User: A glutamate stands out among the leucines and alanines of this site, on an HflX GTPase N-terminal domain-containing protein from Actinomycetes. What does an antibody Fv need there?

Target: MVLAGKDALLVGYFSAEQKRYTVLMDELAAAVETLGARVVGRSVQRRGVSDGGVRTMDRPYSSRTLVSGGKVREIASACERTGAEAVVFLNPLTDHQREVLSETFGCSVISAVDLPA

Starting Fv: VH: QVQLQESGPGLVKPSQTLSLTCTVSGYSIDLLFYWNWIRQHPGKGLEWIGYINGKGSTNYNPSLKSRVTISRDTSKNQFSLKLSSVTAADTAVYYCARRLLVSMYWGQGTLVTVSS VL: DVVMTQSPLSLPVTLGQPASISCRSSQSLLDSNGLVYLEWFQQRPGQSPRLLIYGASKRLSGVPDRFSGSGSGTDFTLKISRVEAEDVGVYYCYQRLEDVHTFGQGTKLEIK

Predicted complex (target, then binder):
């Protein structure tokens, strides 16, 4: 997992209640830049407030990609346009999510929690 | 901006457990970042205690590891420090801090005195 | 454990004169990718610490250019080219190469 010299695309997934998502994305950008990466784009998905009232129907934690299928396609297209060599998620990813996303994007997928402490 | 506030008792008796809580405002603690506890001894300096990250994984200073637990309560947006079997050597100002590489935010610090 | 040793521990300086603080680590802080995990913190009286320098030599935004860091491997230096009154405080070197993070003892800078 080496970011130095790589072009990186940043991704964040947020509750609509998270008002400070742009600040969080700016912090992620600064972090990857201090590791020698170049930020070539950002993608944000915000979850609607109507999306999560029923705890017994906890679909957001599925084996899916964290983000919607439409967002996955959007990010994949951005990777091709920008030539991104890594995709860095603000959010923690399961090992399965990381593997699926890496296969789909054709490049390294990492989470911010995987960056050096 | 992110704000962190330490809270807990300012006086703890020897052999008891020091318990502190950091309340985070601005966003959820279960996203990313490293949630640290750092202390500052009178007349000595700063000592890193440990962190808990957004996945709930912890890492502790080996010199304290047998006595330290860092935990989080995502429903209250808090993370906490417990340090067991305290002595006068544990008297310090305790800081909580959030870190992502160069992006670092500190609480104000809270003095904990260990004394009979 | 990586041990961080600062020198001097007390540094009285005449206003406007240069100041130099040394830090030595017990092992190299350079990783296989060429990144250096040495940082300098400043703590002004009555305040929480703040990060000044990362990567041994890179200033954070808003840090005056009179502060400079240098060094490689195990020997590092923080310099202030012309000390100003607001520079009073304690300076710490800090390593984060491994999972265990370590501060130096601190250097108290005072105007004499």
């Amino acid at each position: 997992m080496v970011l130095a010299g790589k072009d990186a695309l940043l991704v964040g997934y947020f509750s609509a209640e998270q008002k400070r998502y742009t600040v969080l994305m700016d912090e992620l950008a600064a972090a990857v830049e201090t590791l020698g990466a170049r930020v070539v784009g950002r993608s944000v998905q915000r979850r609607g407030v109507s999306d999560g009232g029923v705890r017994t129907m906890d679909r957001p934690y599925s084996s899916r990609t964290l983000v919607s299928g439409g967002k996955v396609r959007e990010i994949a297209s951005a990777c091709e346009r920008t030539g991104a060599e890594a995709v860095v998620f603000l959010n923690p990813l399961t090992d399965h999510q990381r593997e699926v996303l890496s296969e789909t994007f054709g490049c390294s997928v990492i989470s911010a929690v995987d960056l050096p402490a | 901006q992110v704000q962190l506030q330490e809270s807990g008792p300012g006086l703890v008796k020897p052999s008891q457990t020091l318990s502190l809580t950091c309340t985070v405002s601005g966003y959820s603690i279960d996203l990313l970042f490293y949630w640290n506890w750092i202390r500052q001894h009178p007349g000595k300096g700063l000592e890193w205690i440990g962190y808990i990250n957004g996945k709930g994984s912890t890492n502790y200073n080996p010199s304290l590891k047998s006595r330290v637990t860092i935990s989080r309560d995502t429903s209250k947006n808090q993370f906490s420090l417990k340090l067991s079997s305290v002595t006068a050597a544990d008297t310090a100002v305790y800081y909580c801090a959030r870190r992502l590489l160069v992006s670092m935010y500190w609480g104000q610090g809270t003095l904990v005195t260990v004394s009979s | 454990d990586v041990v961080m040793t600062q020198s001097p521990l007390s540094l009285p300086v005449t206003l406007g004169q240069p100041a130099s603080i040394s830090c030595r680590s017990s092992q190299s802080l350079l990783d296989s990718n060429g990144l250096v995990y040495l940082e300098w913190f400043q703590q002004r009286p009555g305040q929480s610490p703040r990060l000044l320098i990362y990567g041994a030599s890179k200033r954070l935004s808003g840090v005056p250019d009179r502060f400079s860091g240098s060094g490689s491997g195990t020997d590092f230096t923080l310099k202030i080219s012309r000390v100003e009154a607001e520079d009073v405080g304690v300076y710490y070197c800090y390593q984060r190469l491994e999972d265990v993070h370590t501060f130096g003892q601190g250097t108290k800078l005072e105007i004499k």

Advisor: Every structure and binding outcome here is predicted, not measured. Numbering is sequential along each chain; H: and L: mark the heavy and light chains, and target residues have no prefix. That glutamate, Glu27, starts in a salt bridge with H:Arg98.

User: What do aspartate in place of H:Leu31 and glutamate in place of H:Leu100 do?

Advisor: H:Leu31 grazes Leu24, Leu90 and their neighbours; H:Leu100 rests against Leu28 and Ala31. Predicted binding is far weaker. No reliable pose emerges, but charges probably suit these nonpolar surfaces poorly.

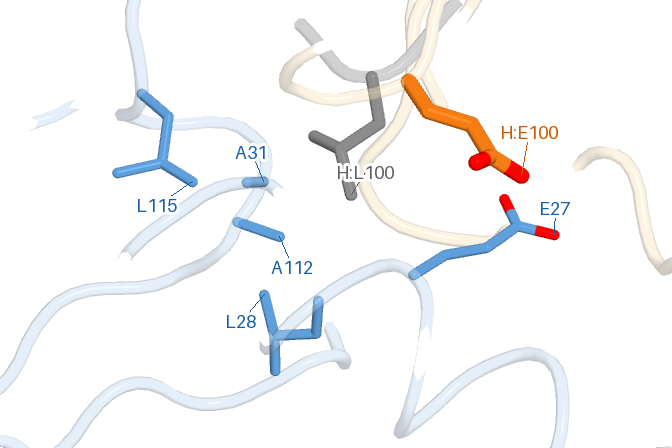
Glutamate (orange) in place of H:Leu100 (gray), overlaid on the earlier pose, with target residues including Leu28 and Ala31 in blue. Throughout, dashed lines are the polar contacts of just the one model drawn; a bond that most other predictions lack is treated as absent in the text.

User: And aspartate in place of H:Tyr34?

Advisor: The tyrosine hydrogen-bonds to the backbone of Val113 and Leu115 and lies against Ala117. This mutant is far inferior by the score. Its placement is uncertain; aspartate is probably too short to make those bonds.

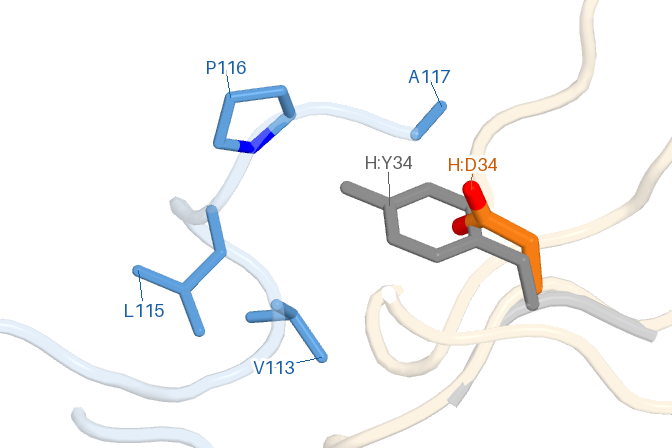
Aspartate in place of H:Tyr34, overlaid on the earlier pose beside Val113, Leu115 and Ala117.

User: Leucine in place of H:Asn53?

Advisor: The asparagine only brushes Val113. Predicted binding is much weaker, with no dependable pose. So light a contact does not explain the loss.

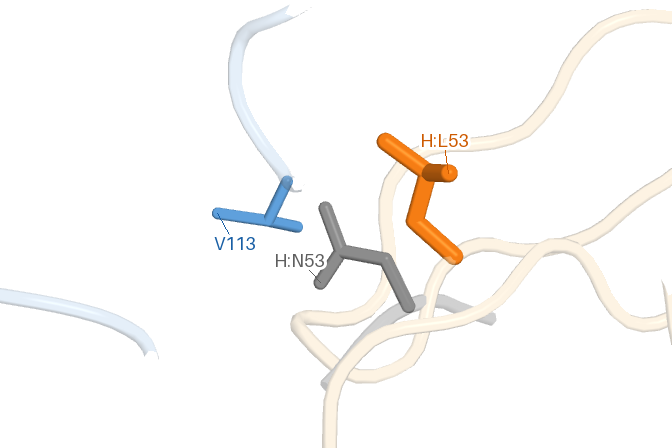
Leucine in place of H:Asn53, near Val113.

User: How about methionine in place of H:Leu31, with threonine in place of L:Leu35?

Advisor: H:Leu31 skims the Leu90 region, and L:Leu35 meets the target's own Leu35. The mutant is inferior by the score and cannot be placed confidently. Threonine may sacrifice hydrophobic contact, but either edit could be responsible.

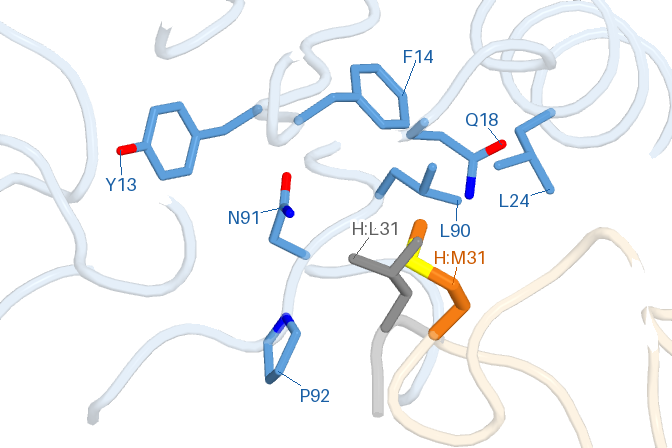
Methionine in place of H:Leu31, near Phe14, Leu24 and Leu90.

User: Threonine in place of H:Tyr27, plus serine in place of L:Arg96?

Advisor: The tyrosine touches Gln18 and Leu24; the arginine hydrogen-bonds to the backbone of Pro116 and Ala117. Binding is predicted to be far weaker. The pose is unresolved, though both shorter side chains plausibly fail to reach their partners.

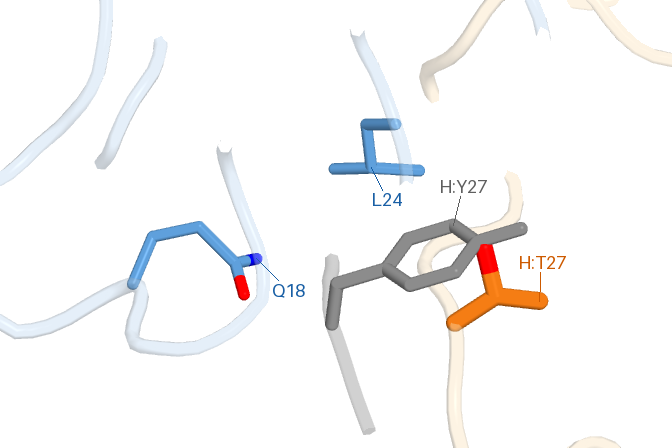
Threonine in place of H:Tyr27, near Gln18 and Leu24.

User: What about leucine in place of H:Gly54 and phenylalanine in place of L:Tyr37?

Advisor: The glycine just reaches Pro92 and Val113, the tyrosine Pro116. Predicted binding is essentially unchanged, so the start remains the running best. Both replacements sit more snugly on those partners, perhaps offset by H:Lys55 losing its salt bridge to Asp114.

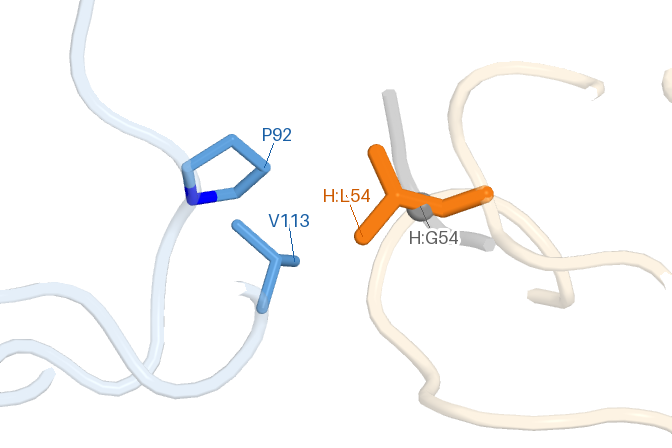
Leucine in place of H:Gly54, beside Pro92 and Val113.

User: Aspartate in place of H:Gly26, with phenylalanine in place of L:Tyr54?

Advisor: The glycine, in CDR-H1, grazes Gln18 and Arg20; the framework tyrosine leans on Thr34. This mutant is far superior by the score and becomes the running best. H:Asp26 contacts Arg20 and makes a backbone hydrogen bond to Gln18, while L:Phe54 keeps Thr34. The added CDR-H1 contacts may outweigh losses elsewhere, including the Asp114 salt bridge, though neither edit is tested alone.

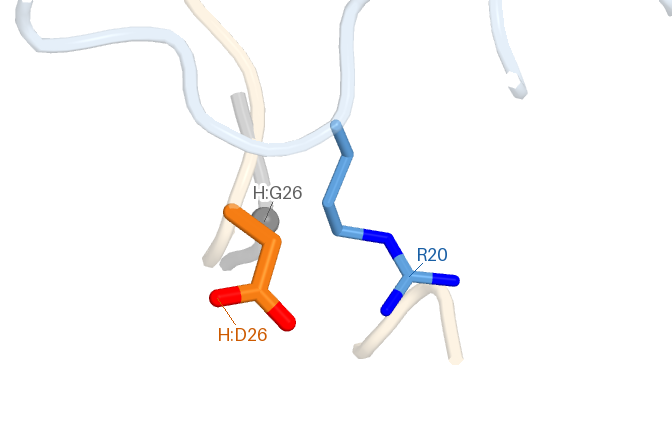
Aspartate in place of H:Gly26, beside Arg20.

User: Then leucine in place of H:Asp26?

Advisor: The aspartate engages Gln18 and Arg20. The score is about level, and aspartate stays. Leucine keeps both contacts, suggesting that negative charge is not essential here.

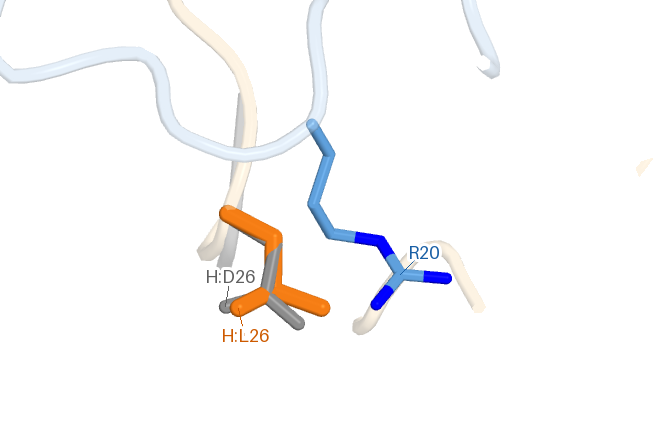
Leucine in place of H:Asp26, beside Arg20.

User: Tyrosine in place of H:Leu31 and threonine in place of L:Lys58?

Advisor: The leucine now brushes Leu90 and Asn91, the lysine Thr34. Predicted binding is far weaker. Tyrosine presses against Phe14 and Asn91, threonine makes no lasting contact, and L:Arg96 loses its hydrogen bond to Pro116. The bulky ring may disturb the fit, though the threonine could also contribute.

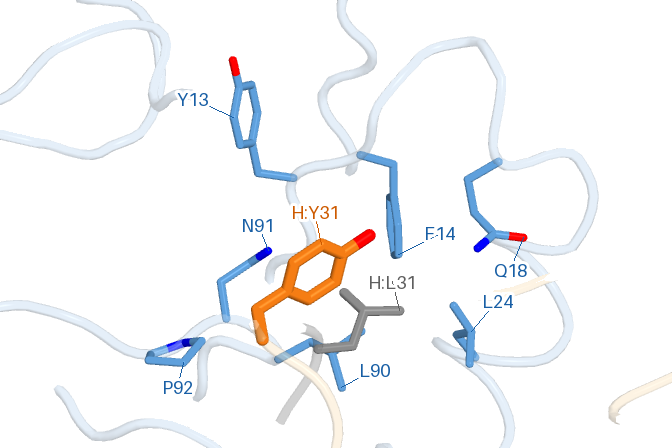
Tyrosine in place of H:Leu31, near Phe14, Leu90 and Asn91.

User: Glutamine in place of both H:Leu31 and H:Leu32?

Advisor: The first skims Leu90 and Asn91; the second sits against Leu90. Predicted binding holds steady, and the leucines stay. H:Gln31 touches the target only lightly, while H:Gln32 contacts Leu90, Asn91, Pro92 and Ala112. Apparently neither position strictly requires leucine.

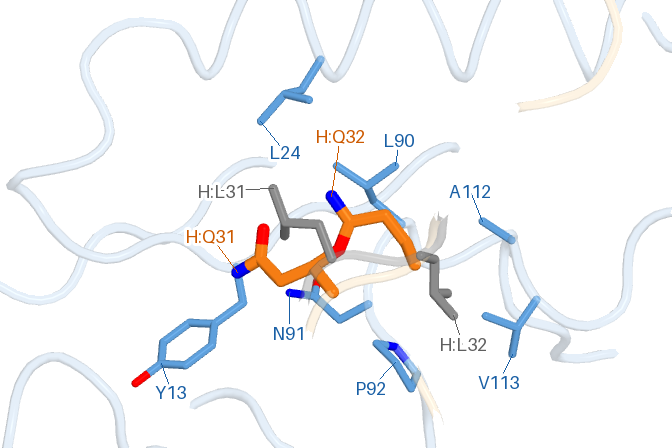
Glutamine in place of H:Leu31 and H:Leu32, near Leu90, Asn91, Pro92 and Ala112.

User: What of glutamate in place of H:Ser28, with tryptophan in place of L:Tyr37?

Advisor: The serine grazes Gln18, and the tyrosine now rests on Pro116. The pair is superior by the score and joins the running best. Glutamate only brushes Ser15 and Gln18, whereas tryptophan spans Leu35 and Pro116. The broader ring plausibly covers this hydrophobic patch better, but the credit cannot be divided.

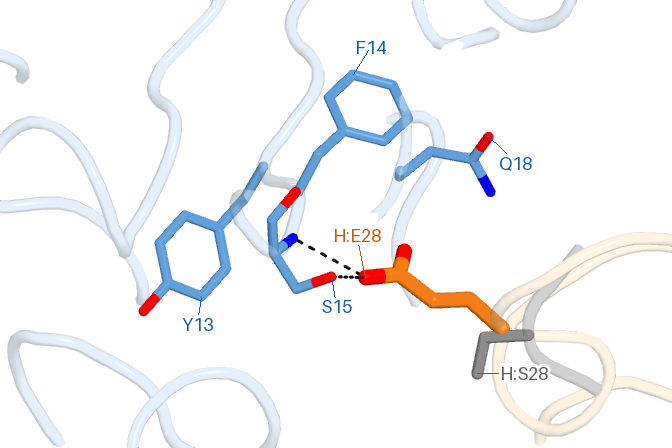
Glutamate in place of H:Ser28, near Ser15 and Gln18.

User: Arginine in place of H:Tyr34 and proline in place of H:Arg98?

Advisor: H:Tyr34 bonds to the backbone of Val113 and Leu115, and H:Arg98 pairs with Glu27. Predicted binding is weaker. The pose shifts, with H:Arg34 bonding to the Ala117 backbone instead and proline finding no steady partner. Losing the original polar anchors is the likely cost.

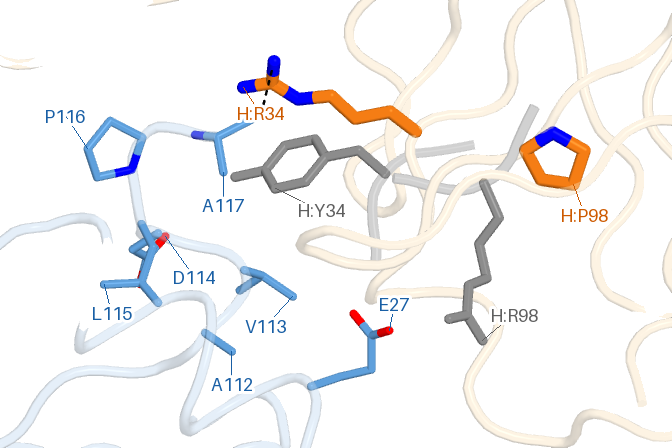
Arginine in place of H:Tyr34 and proline in place of H:Arg98, with Glu27, Val113, Leu115 and Ala117.

User: Alanine in place of H:Leu32?

Advisor: The leucine lies against Leu90. Predicted binding is far stronger, making this the running best. Alanine forms a backbone-to-backbone hydrogen bond with Leu90 and nestles among Leu90, Asn91, Ala112 and Val113. Nearby, H:Tyr27 gains Ser15 and H:Leu31 gains Phe14. A small side chain probably lets the loop approach more closely than leucine or glutamine allows.

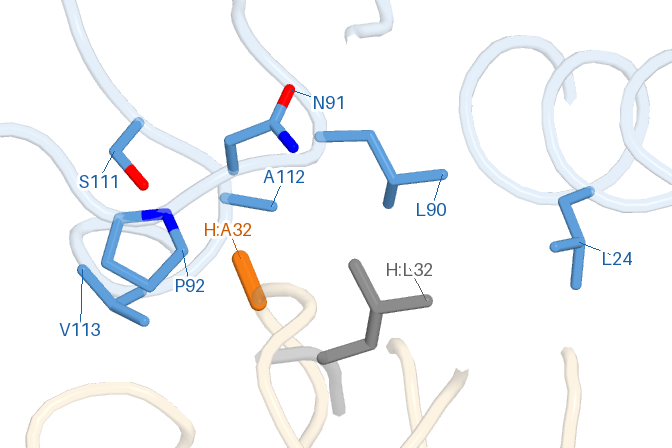
Alanine in place of H:Leu32, near Leu90, Asn91, Ala112 and Val113.

User: Isoleucine in place of H:Asn53, with lysine in place of H:Arg98?

Advisor: The asparagine skims Val113; the arginine pairs with Glu27. By the score, this mutant is far inferior. Isoleucine settles on Val113 and lysine keeps the salt bridge, but H:Tyr27, H:Ala32 and H:Tyr34 lose some packing. Given the earlier leucine result, H:Asn53 may support neighbouring CDR-H1, although lysine could share the blame.

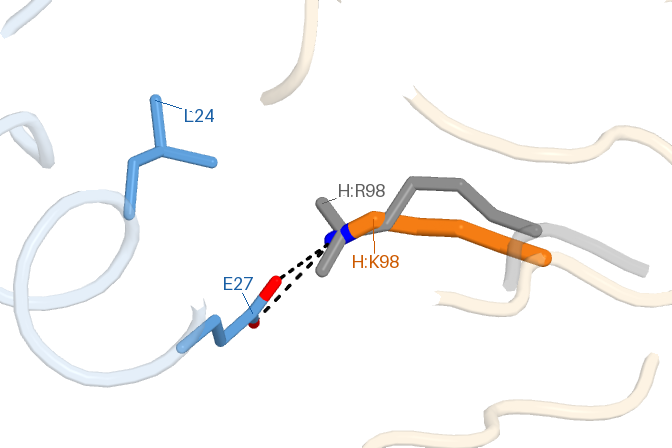
Lysine in place of H:Arg98, near Leu24 and Glu27.

User: Which design is best overall?

Advisor: The one carrying H:Asp26, H:Glu28, H:Ala32, L:Trp37 and L:Phe54, with predicted binding far stronger than the start's. In its confidently modelled interface, H:Glu28 forms a salt bridge with Arg20.

Final Fv: VH: QVQLQESGPGLVKPSQTLSLTCTVSDYEIDLAFYWNWIRQHPGKGLEWIGYINGKGSTNYNPSLKSRVTISRDTSKNQFSLKLSSVTAADTAVYYCARRLLVSMYWGQGTLVTVSS VL: DVVMTQSPLSLPVTLGQPASISCRSSQSLLDSNGLVWLEWFQQRPGQSPRLLIFGASKRLSGVPDRFSGSGSGTDFTLKISRVEAEDVGVYYCYQRLEDVHTFGQGTKLEIK

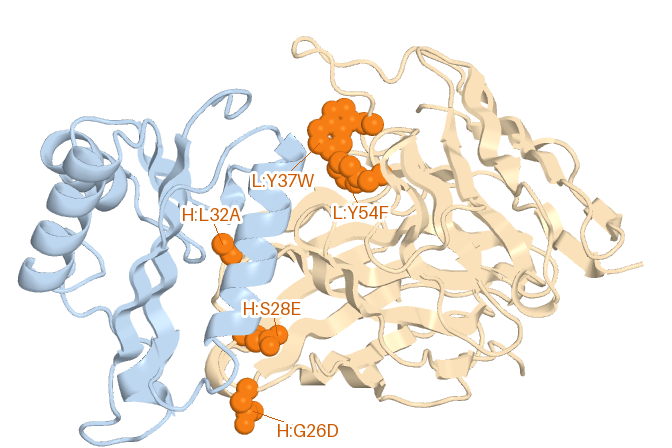
The whole final complex, with the target pale blue, the binder pale orange and the edited side chains as orange spheres.

User: So what does this target want?

Advisor: The predictions favor a small residue at H:32, letting its backbone meet Leu90. They favor keeping H:Tyr34 and L:Arg96 to hydrogen-bond with the target's C-terminal backbone, and H:Arg98 opposite Glu27. Nonpolar side chains at H:100 to H:102 and aromatics at L:37 and L:54 cover the helix from Leu28 to Leu35, plus Pro116, although none is tested alone. H:26 accepts aspartate or leucine. The predictions disfavor aspartate at H:34 and branched hydrophobics at H:53 and, less certainly because the edits come paired, charge at H:100 and aspartate or tyrosine at H:31.